The most distinctive residue at this site, on a cysteine hydrolase from a Hyphomicrobiales bacterium, is a glycine within a helix, where the absence of a side chain leaves a dip in the surface. A 66-residue minibinder lays two helices across that area. All structures and binding outcomes here are computational predictions, not experimental measurements.

Target: MTKTIETVHLAIDIQNNFFHAAYWVEDGFDEFKNNELAVLTGLKALGIPTLQIIHVEPSSEVWGKQSGHNVPMDFMPTDLDGLFEKQIHNALTDSGLHEWLQAHNVRNVIISGIRTEQCCETTTRVASDFGFHVDYVTEATLTFPMTHQASGKTYSASEIKLKTELVLQGRFADIHTVESLLEKYAE

Starting binder: MDRDEVRFVLRLFVRLLRRAPPSKRERLYRRLAKNFYAIFEEAGADEEFIEEQLDYFERVFERLAR

Predicted starting complex, target first:
């Protein structure tokens, strides 16, 4: 299929493995879920396809296929437009996704998923370097508190999201809320 | 999906419709309404509730079209 698709949504790593990660906390998950559902619903209504990305780490107890958890979280629709598997942080270079995007003449990618500053940020930076325009939907991402080892300082998920926006804005991505994203593509 | 999640998405759609230029509201309404039911039905939301929310969305659109 060589259909031209100008814009695609990448739903990064929204998968059951996270419920079993040592750093998992429930705080913020319901808000993330509502925002992600709004992105999925709104983009589908606007005719923009969604591709899912599933992360696997073959030698990991938590992320290996024998865990049985490398599946989308239950709230994710089952009729999305594609599914790609990756074993590294960016979603493009080891999954077949970059080739798929090129084959469909994609120009714009919309990023949501888990984690804000990990696979979502890494994918944003790589997609931008490959020449895609990136719309980054911070409130439709999820992350968790992190402690800086040398200082002992713990940064909240909100602070990490703010820092992620800071380093991506104006250089790697346009930063969006769900509402501003859907307004952009409703035009 | 539960009722609160459906309401959250519908309220966002209502805001989008209210902010849209009047000349674009009908097209936007039709695009948003077309897929709303299918998405929430697939997610297991209550069909009667989805219909109630879509009826409300239609009434908002009709009021804005006056």
């Amino acid at each position: 299929m060589t259909k031209t698709i100008e814009t695609v949504h990448l739903a990064i790593d929204i998968q059951n493995n996270f419920f079993h990660a040592a750093y998992w906390v429930e705080d913020g998950f319901d808000e993330f879920k509502n925002n992600e559902l709004a992105v999925l619903t709104g983009l589908k209504a606007l005719g923009i396809p969604t591709l899912q990305i599933i992360h696997v780490e073959p030698s990991s107890e938590v992320w290996g296929k024998q865990s049985g958890h490398n599946v989308p979280m239950d709230f994710m629709p089952t009729d999305l437009d594609g599914l790609f598997e990756k074993q590294i942080h960016n979603a493009l270079t080891d999954s077949g996704l970059h080739e798929w995007l090129q084959a469909h003449n994609v120009r714009n990618v919309i990023i949501s998923g888990i984690r804000t500053e990990q696979c979502c940020e890494t994918t944003t930076r790589v997609a931008s370097d490959f020449g895609f325009h990136v719309d980054y939907v911070t409130e439709a991402t999820l992350t968790f508190p992190m402690t800086h080892q040398a200082s002992g300082k713990t940064y909240s998920a909100s602070e990490i999201k703010l820092k992620t926006e800071l380093v991506l804005q104006g250089r790697f991505a346009d930063i969006h809320t769900v509402e501003s994203l859907l307004e952009k593509y409703a035009e | 999906m539960d009722r609160d999640e459906v309401r959250f998405v519908l309220r966002l759609f209502v805001r989008l419709l209210r902010r849209a230029p009047p000349s674009k509201r009908e097209r936007l309404y039709r695009r948003l309404a077309k897929n709303f039911y299918a998405i929430f039905e697939e997610a297991g939301a209550d069909e009667e509730f989805i219909e109630e929310q879509l009826d409300y969305f239609e009434r908002v659109f009709e009021r804005l079209a006056r």

The glycine is target G42, and binder F13 sits against it. Each design below is made from the current lead, initially the starting binder, and compared with it.

## Design 1: F13K and N35E

Binder F13, in helix 1, rests on target T41 and G42. Binder N35, in helix 2, lies against target K44 and A45 and hydrogen-bonds to the K44 backbone. The calculation strongly disfavors the pair and finds no reliable binding arrangement. Burying a lysine charge where a ring used to sit is a plausible cause, though the glutamate could also contribute.

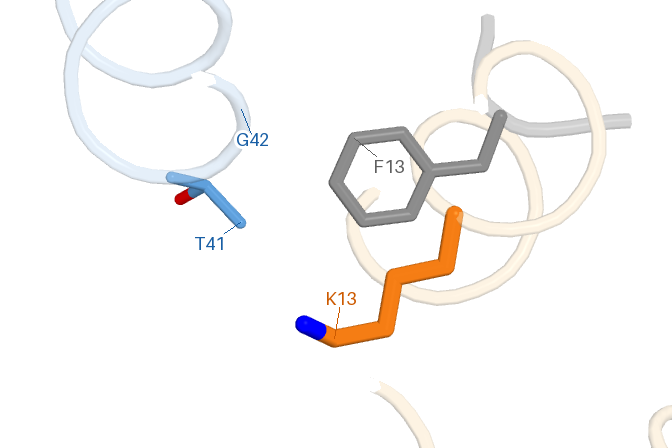
F13K beside target T41 and G42, with the old side chain in gray, the new one in orange and target residues in blue. Throughout, dashed lines are the polar contacts of just the one model drawn; the text goes by what most predictions agree on, which may be fewer bonds.

## Design 2: R15K

Binder R15, in helix 1, forms a salt bridge with target E179. This substitution is disfavored by the calculation. Lysine keeps the bridge, but binder L12 loses contact with target L182. Charge alone seems insufficient, perhaps because arginine reaches farther and offers more hydrogen-bonding geometries.

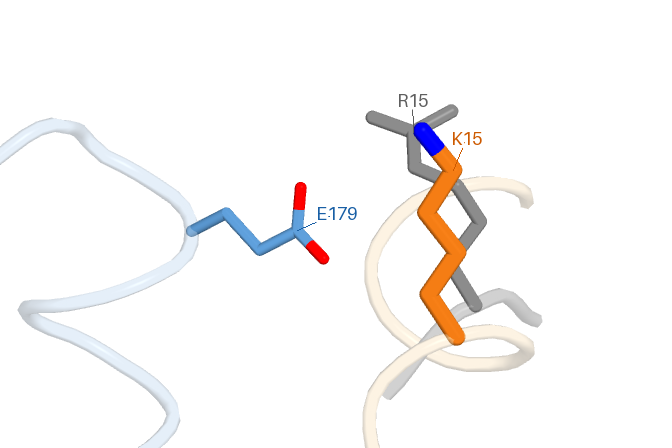
R15K next to target E179.

## Design 3: F13Y and R15M

Here both the binder ring on target T41 and G42 and the binder arginine paired with target E179 change. The result is heavily disfavored, with no trustworthy pose. Tyrosine adds a hydroxyl that may have no room or partner, and methionine cannot form a salt bridge. Either could be responsible.

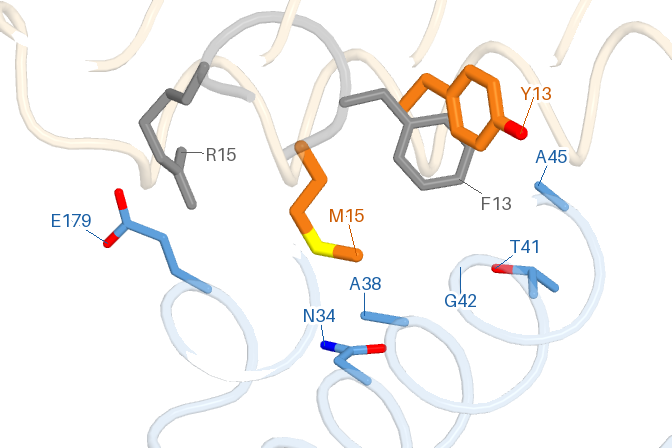
F13Y and R15M with target N34, A38, T41, G42, A45 and E179.

## Design 4: F40H

Binder F40, in helix 2, only grazes target T41. Histidine is strongly disfavored, and the calculation cannot place the binder with confidence. So marginal a contact does not explain that. F40 may instead support the binder's own core, where a polar ring would fit poorly.

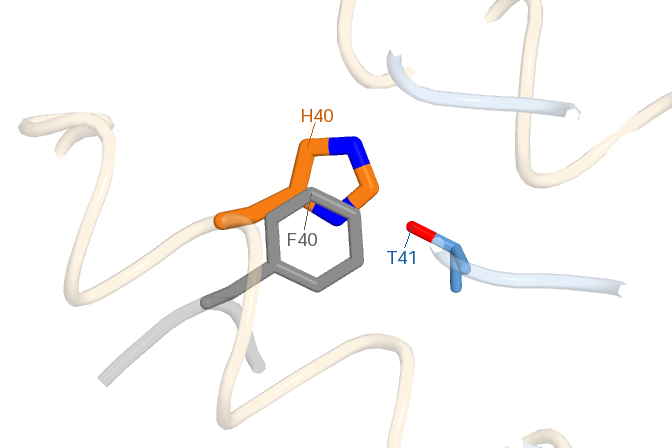
F40H near target T41.

## Design 5: E5M and N35I

Binder E5, in helix 1, makes a salt bridge with target K33 and leans on L37, while binder N35 bonds to the backbone of target K44. The calculation disfavors this combination. M5 touches target K33, N34 and L37, and I35 touches target T41, K44 and A45, but both polar interactions disappear. Binder R31 also loses its hold on target L46. The added nonpolar contact apparently fails to cover these losses.

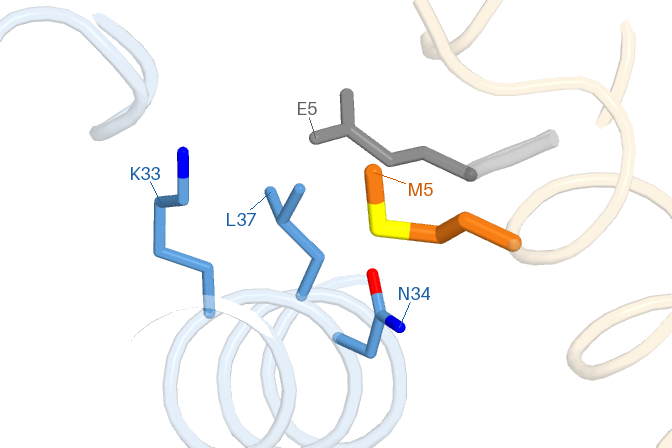
E5M among target K33, N34 and L37.

## Design 6: E5F and I39V

Binder E5, the partner of target K33, changes along with binder I39, which sits in helix 2 against target T41 and K44. Together they are disfavored. F5 lies on target N34, L37 and A38 without a salt bridge, the shorter V39 reaches only target T41, and binder F8 slips off target N34. Lost charge pairing and thinner packing are both candidate causes.

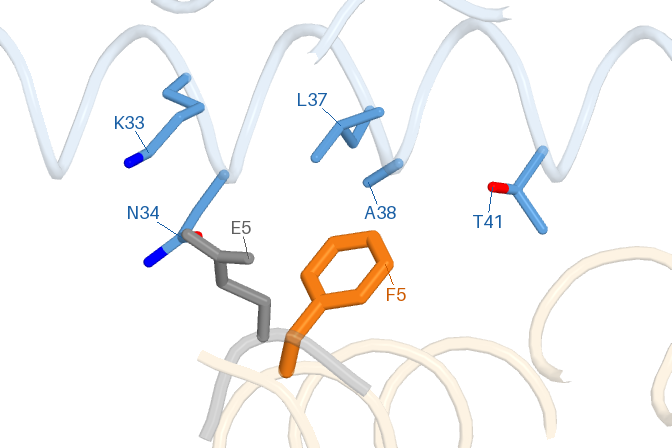
E5F with target K33, N34, L37, A38 and T41.

## Design 7: F13Q

Only the binder ring covering target T41 and G42 is replaced this time. The calculation comes out heavily against glutamine and yields no dependable pose. All the replacements tried here add polarity and share this result, and this one is made without a second substitution. The likely lesson is that the dip over the glycine needs a flat, nonpolar cover.

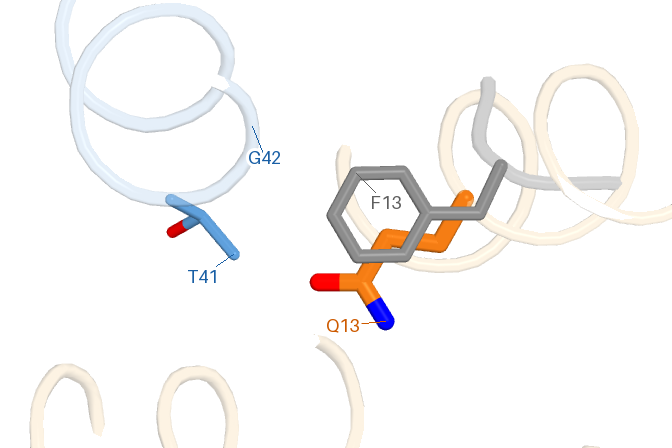
F13Q over target T41 and G42.

## Design 8: K24R and A43L

Both positions are in binder helix 2, where K24 brushes target E187 and A43 has no consistent target contact. The pair is favored by the calculation and becomes the current lead. R24 forms a salt bridge with target E187 and L43 settles on target P77, although binder L12 leaves target L182. Extending the interface at both ends of the helix probably helps, but the credit cannot be divided.

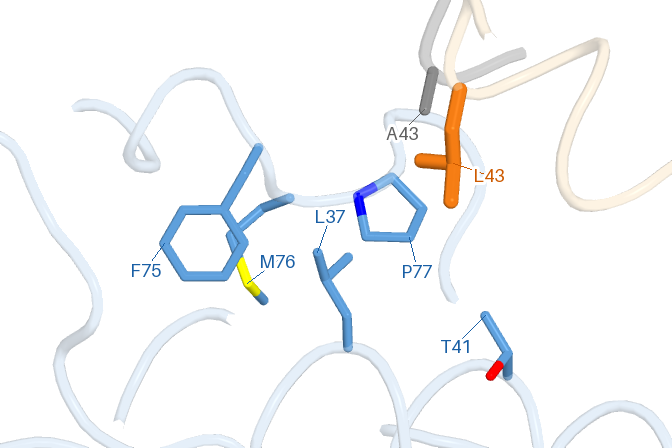
A43L with target L37, T41, F75, M76 and P77.

## Design 9: R31K

Binder R31, in helix 2, rests on target L46 and hydrogen-bonds to its backbone. The calculation favors lysine, so it joins the current lead. K31 only skims target A45 and L46, and the hydrogen bond is gone. The contacts do not account for the gain.

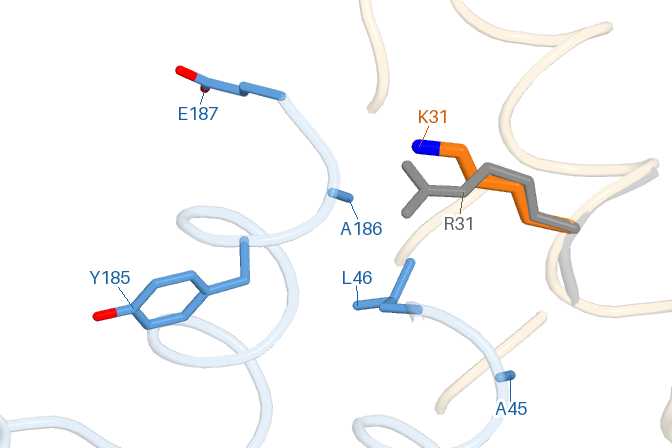
R31K with target A45, L46, Y185, A186 and E187.

## Design 10: E5Y

Binder E5 still lies against target K33 and L37 and pairs with the K33 charge. Tyrosine is disfavored by a wide margin. It hydrogen-bonds to target D30 and touches K33 and N34, but the salt bridge is lost. Binder F8 also comes off target N35, and binder V9 off target L37. As with methionine and phenylalanine here, new contacts seem a poor exchange for the negative charge.

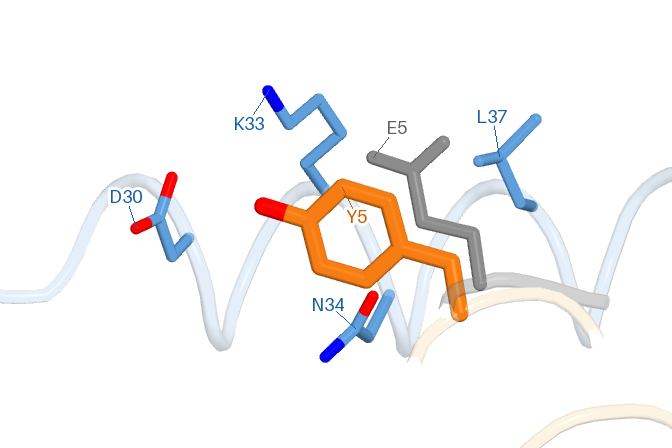
E5Y among target D30, K33, N34 and L37.

## Design 11: M1V

Binder M1, in the loop before helix 1, touches target L37. Valine is favored by the calculation and is carried forward. V1 keeps that contact and adds target F75. A compact, branched side chain may settle between these hydrophobic residues more readily than flexible methionine.

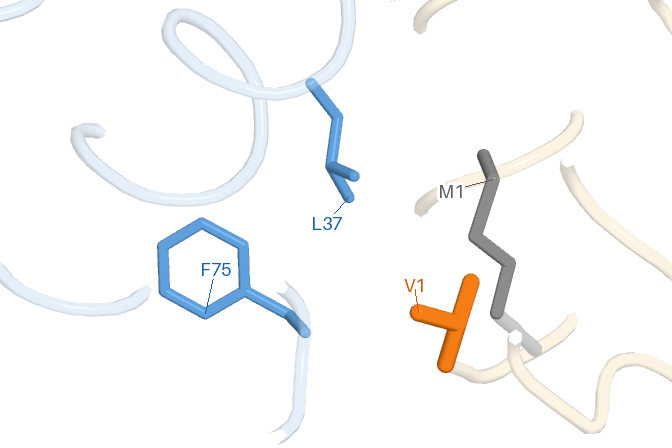
M1V beside target L37 and F75.

## Design 12: F8N

Binder F8, in helix 1, lies across target N34 and N35. The calculation strongly disfavors the substitution. N8 hardly reaches target N34, binder V1 loses target F75, and binder V9 loses target L37. Binder L12 shifts from target V178 to E179 and L182. Although these target asparagines are polar, a broad ring appears to cover them better and to steady the helix.

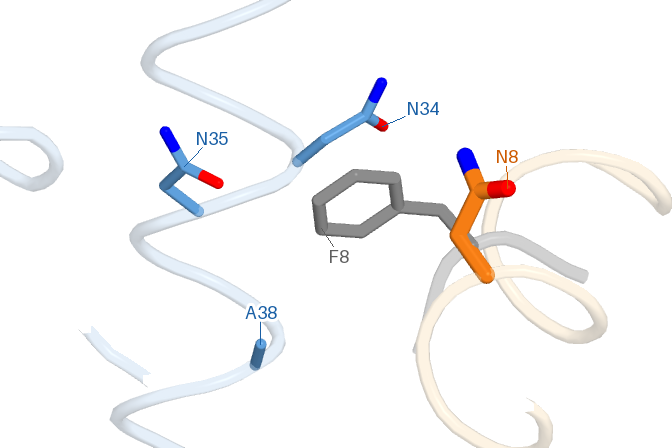
F8N with target N34, N35 and A38.

## Design 13: E5Y and L32S

Binder E5 contacts target K33 and L37, while binder L32, in helix 2, is only loosely in touch with target A45. This design is heavily disfavored. Y5 now hydrogen-bonds to target T41 and the backbone of L37 and A38, and S32 remains marginal. Binder F13 and K31 gain contact with target L46, and binder L28 with target A186. However, binder V1 loses target L37 and F75, and binder F8 loses target N34. Tyrosine alone already fares badly, so the missing salt bridge is again a suspect and serine's share is unclear.

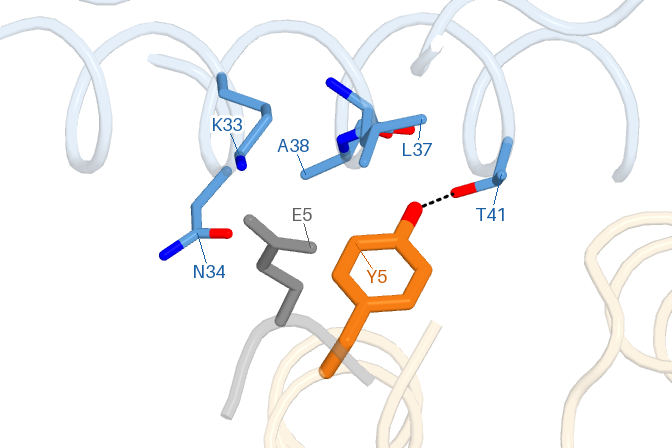
E5Y with target K33, N34, L37, A38 and T41.

## Design 14: K31F

Binder K31 makes only glancing contact with target A45 and L46. Phenylalanine is strongly disfavored by the calculation. The ring just brushes target A45, and binder V1 loses target L37. The contacts explain little, but this position may be too exposed to suit a hydrophobic ring.

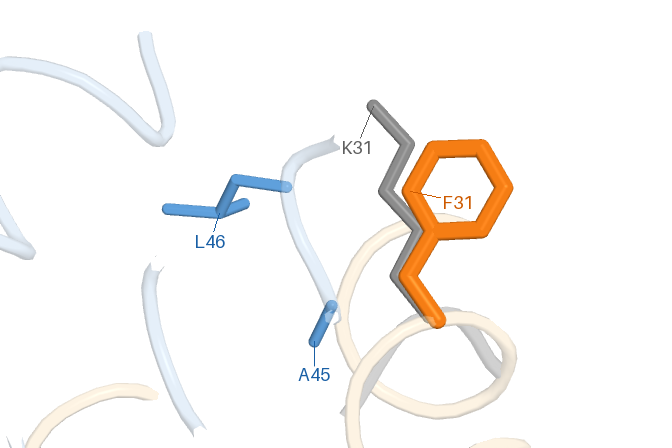
K31F near target A45 and L46.

## Design 15: L43D

In the current lead, binder L43 rests on target F75. The calculation disfavors aspartate by a large margin. D43 makes no lasting target contact, binder V1 loses target L37 and F75, and binder R19 stops packing against target E183, though binder L12 gains target E179. A short, charged side chain probably suits this hydrophobic patch poorly, especially with target D74 nearby.

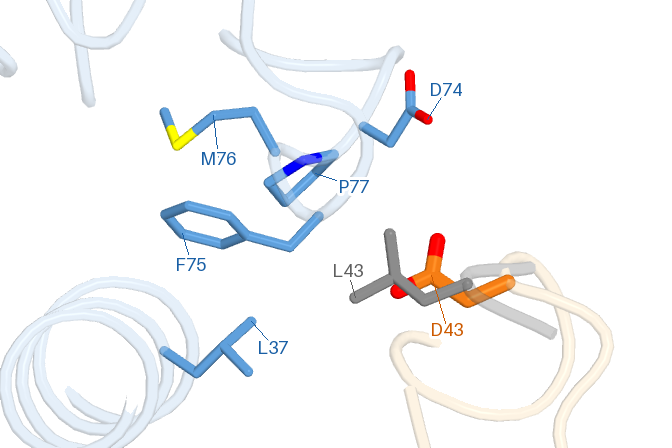
L43D with target L37, D74, F75, M76 and P77.

## Design 16: N35A

Binder N35 now touches target K44 without its earlier backbone hydrogen bond. Alanine is favored, and this design becomes the current lead. A35 sits against target K44 and A45, binder K31 gains target A45, and binder I39 and E42 reach target P77. Binder V1 gives up target L37, and binder R19 loses its packing on target E183. A small, helix-friendly residue may let helix 2 sit closer, which the larger glutamate and isoleucine tried earlier might not allow.

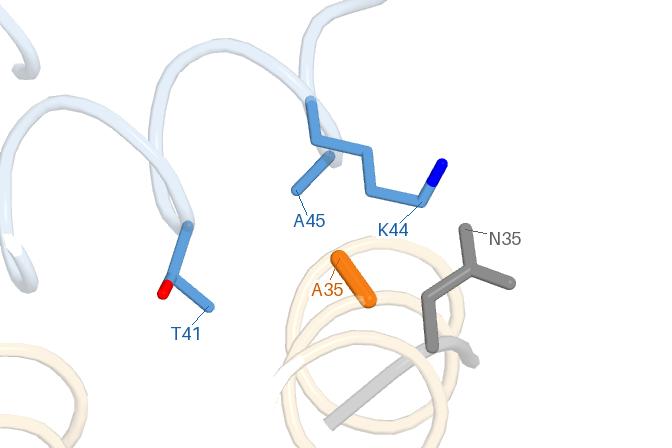
N35A beside target T41, K44 and A45.

## The resulting binder

The best design overall carries M1V, K24R, R31K, N35A and A43L. The calculation strongly favors it over the start and models its interface with confidence.

Final binder: VDRDEVRFVLRLFVRLLRRAPPSRRERLYRKLAKAFYAIFEELGADEEFIEEQLDYFERVFERLAR

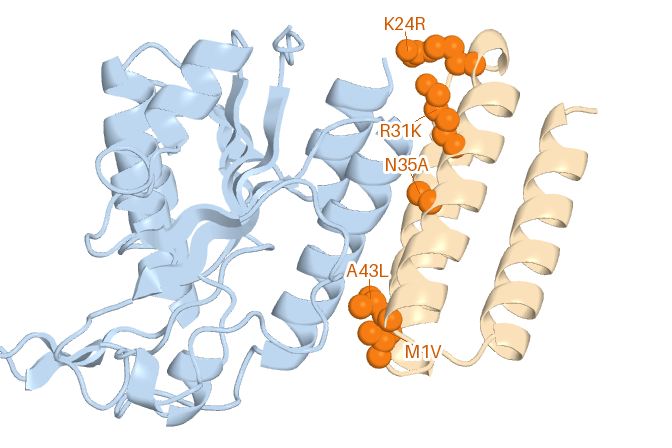
The whole final complex, with the target in pale blue, the binder in pale orange and side chains that differ from the start as orange spheres.

## What this target wants

The predictions favor a nonpolar center, with binder F13 over target T41 and G42 and binder F8 across target N34 and N35. Binder V9 and I39 fill in around target T41, and binder L12 and L16 meet target V178 and L182, though only I39 of these is varied, and never alone. The target's F75 and P77 loop suits aliphatic side chains such as binder V1 and L43, while target K44 and A45 suit a small one at binder position 35.

Around the edge, the calculation favors binder E5 opposite target K33 and binder R15 opposite target E179, with binder R19 also bridging to target E179 and E183. Binder R24 stays against target E187, although without a salt bridge in the final model. Lysine is the preferred residue of those tried at binder position 31.

The predictions argue against polar replacements at binder positions 8, 13, 40 and 43, aromatic rings at 5 and 31, and trading a salt bridge for extra surface contact.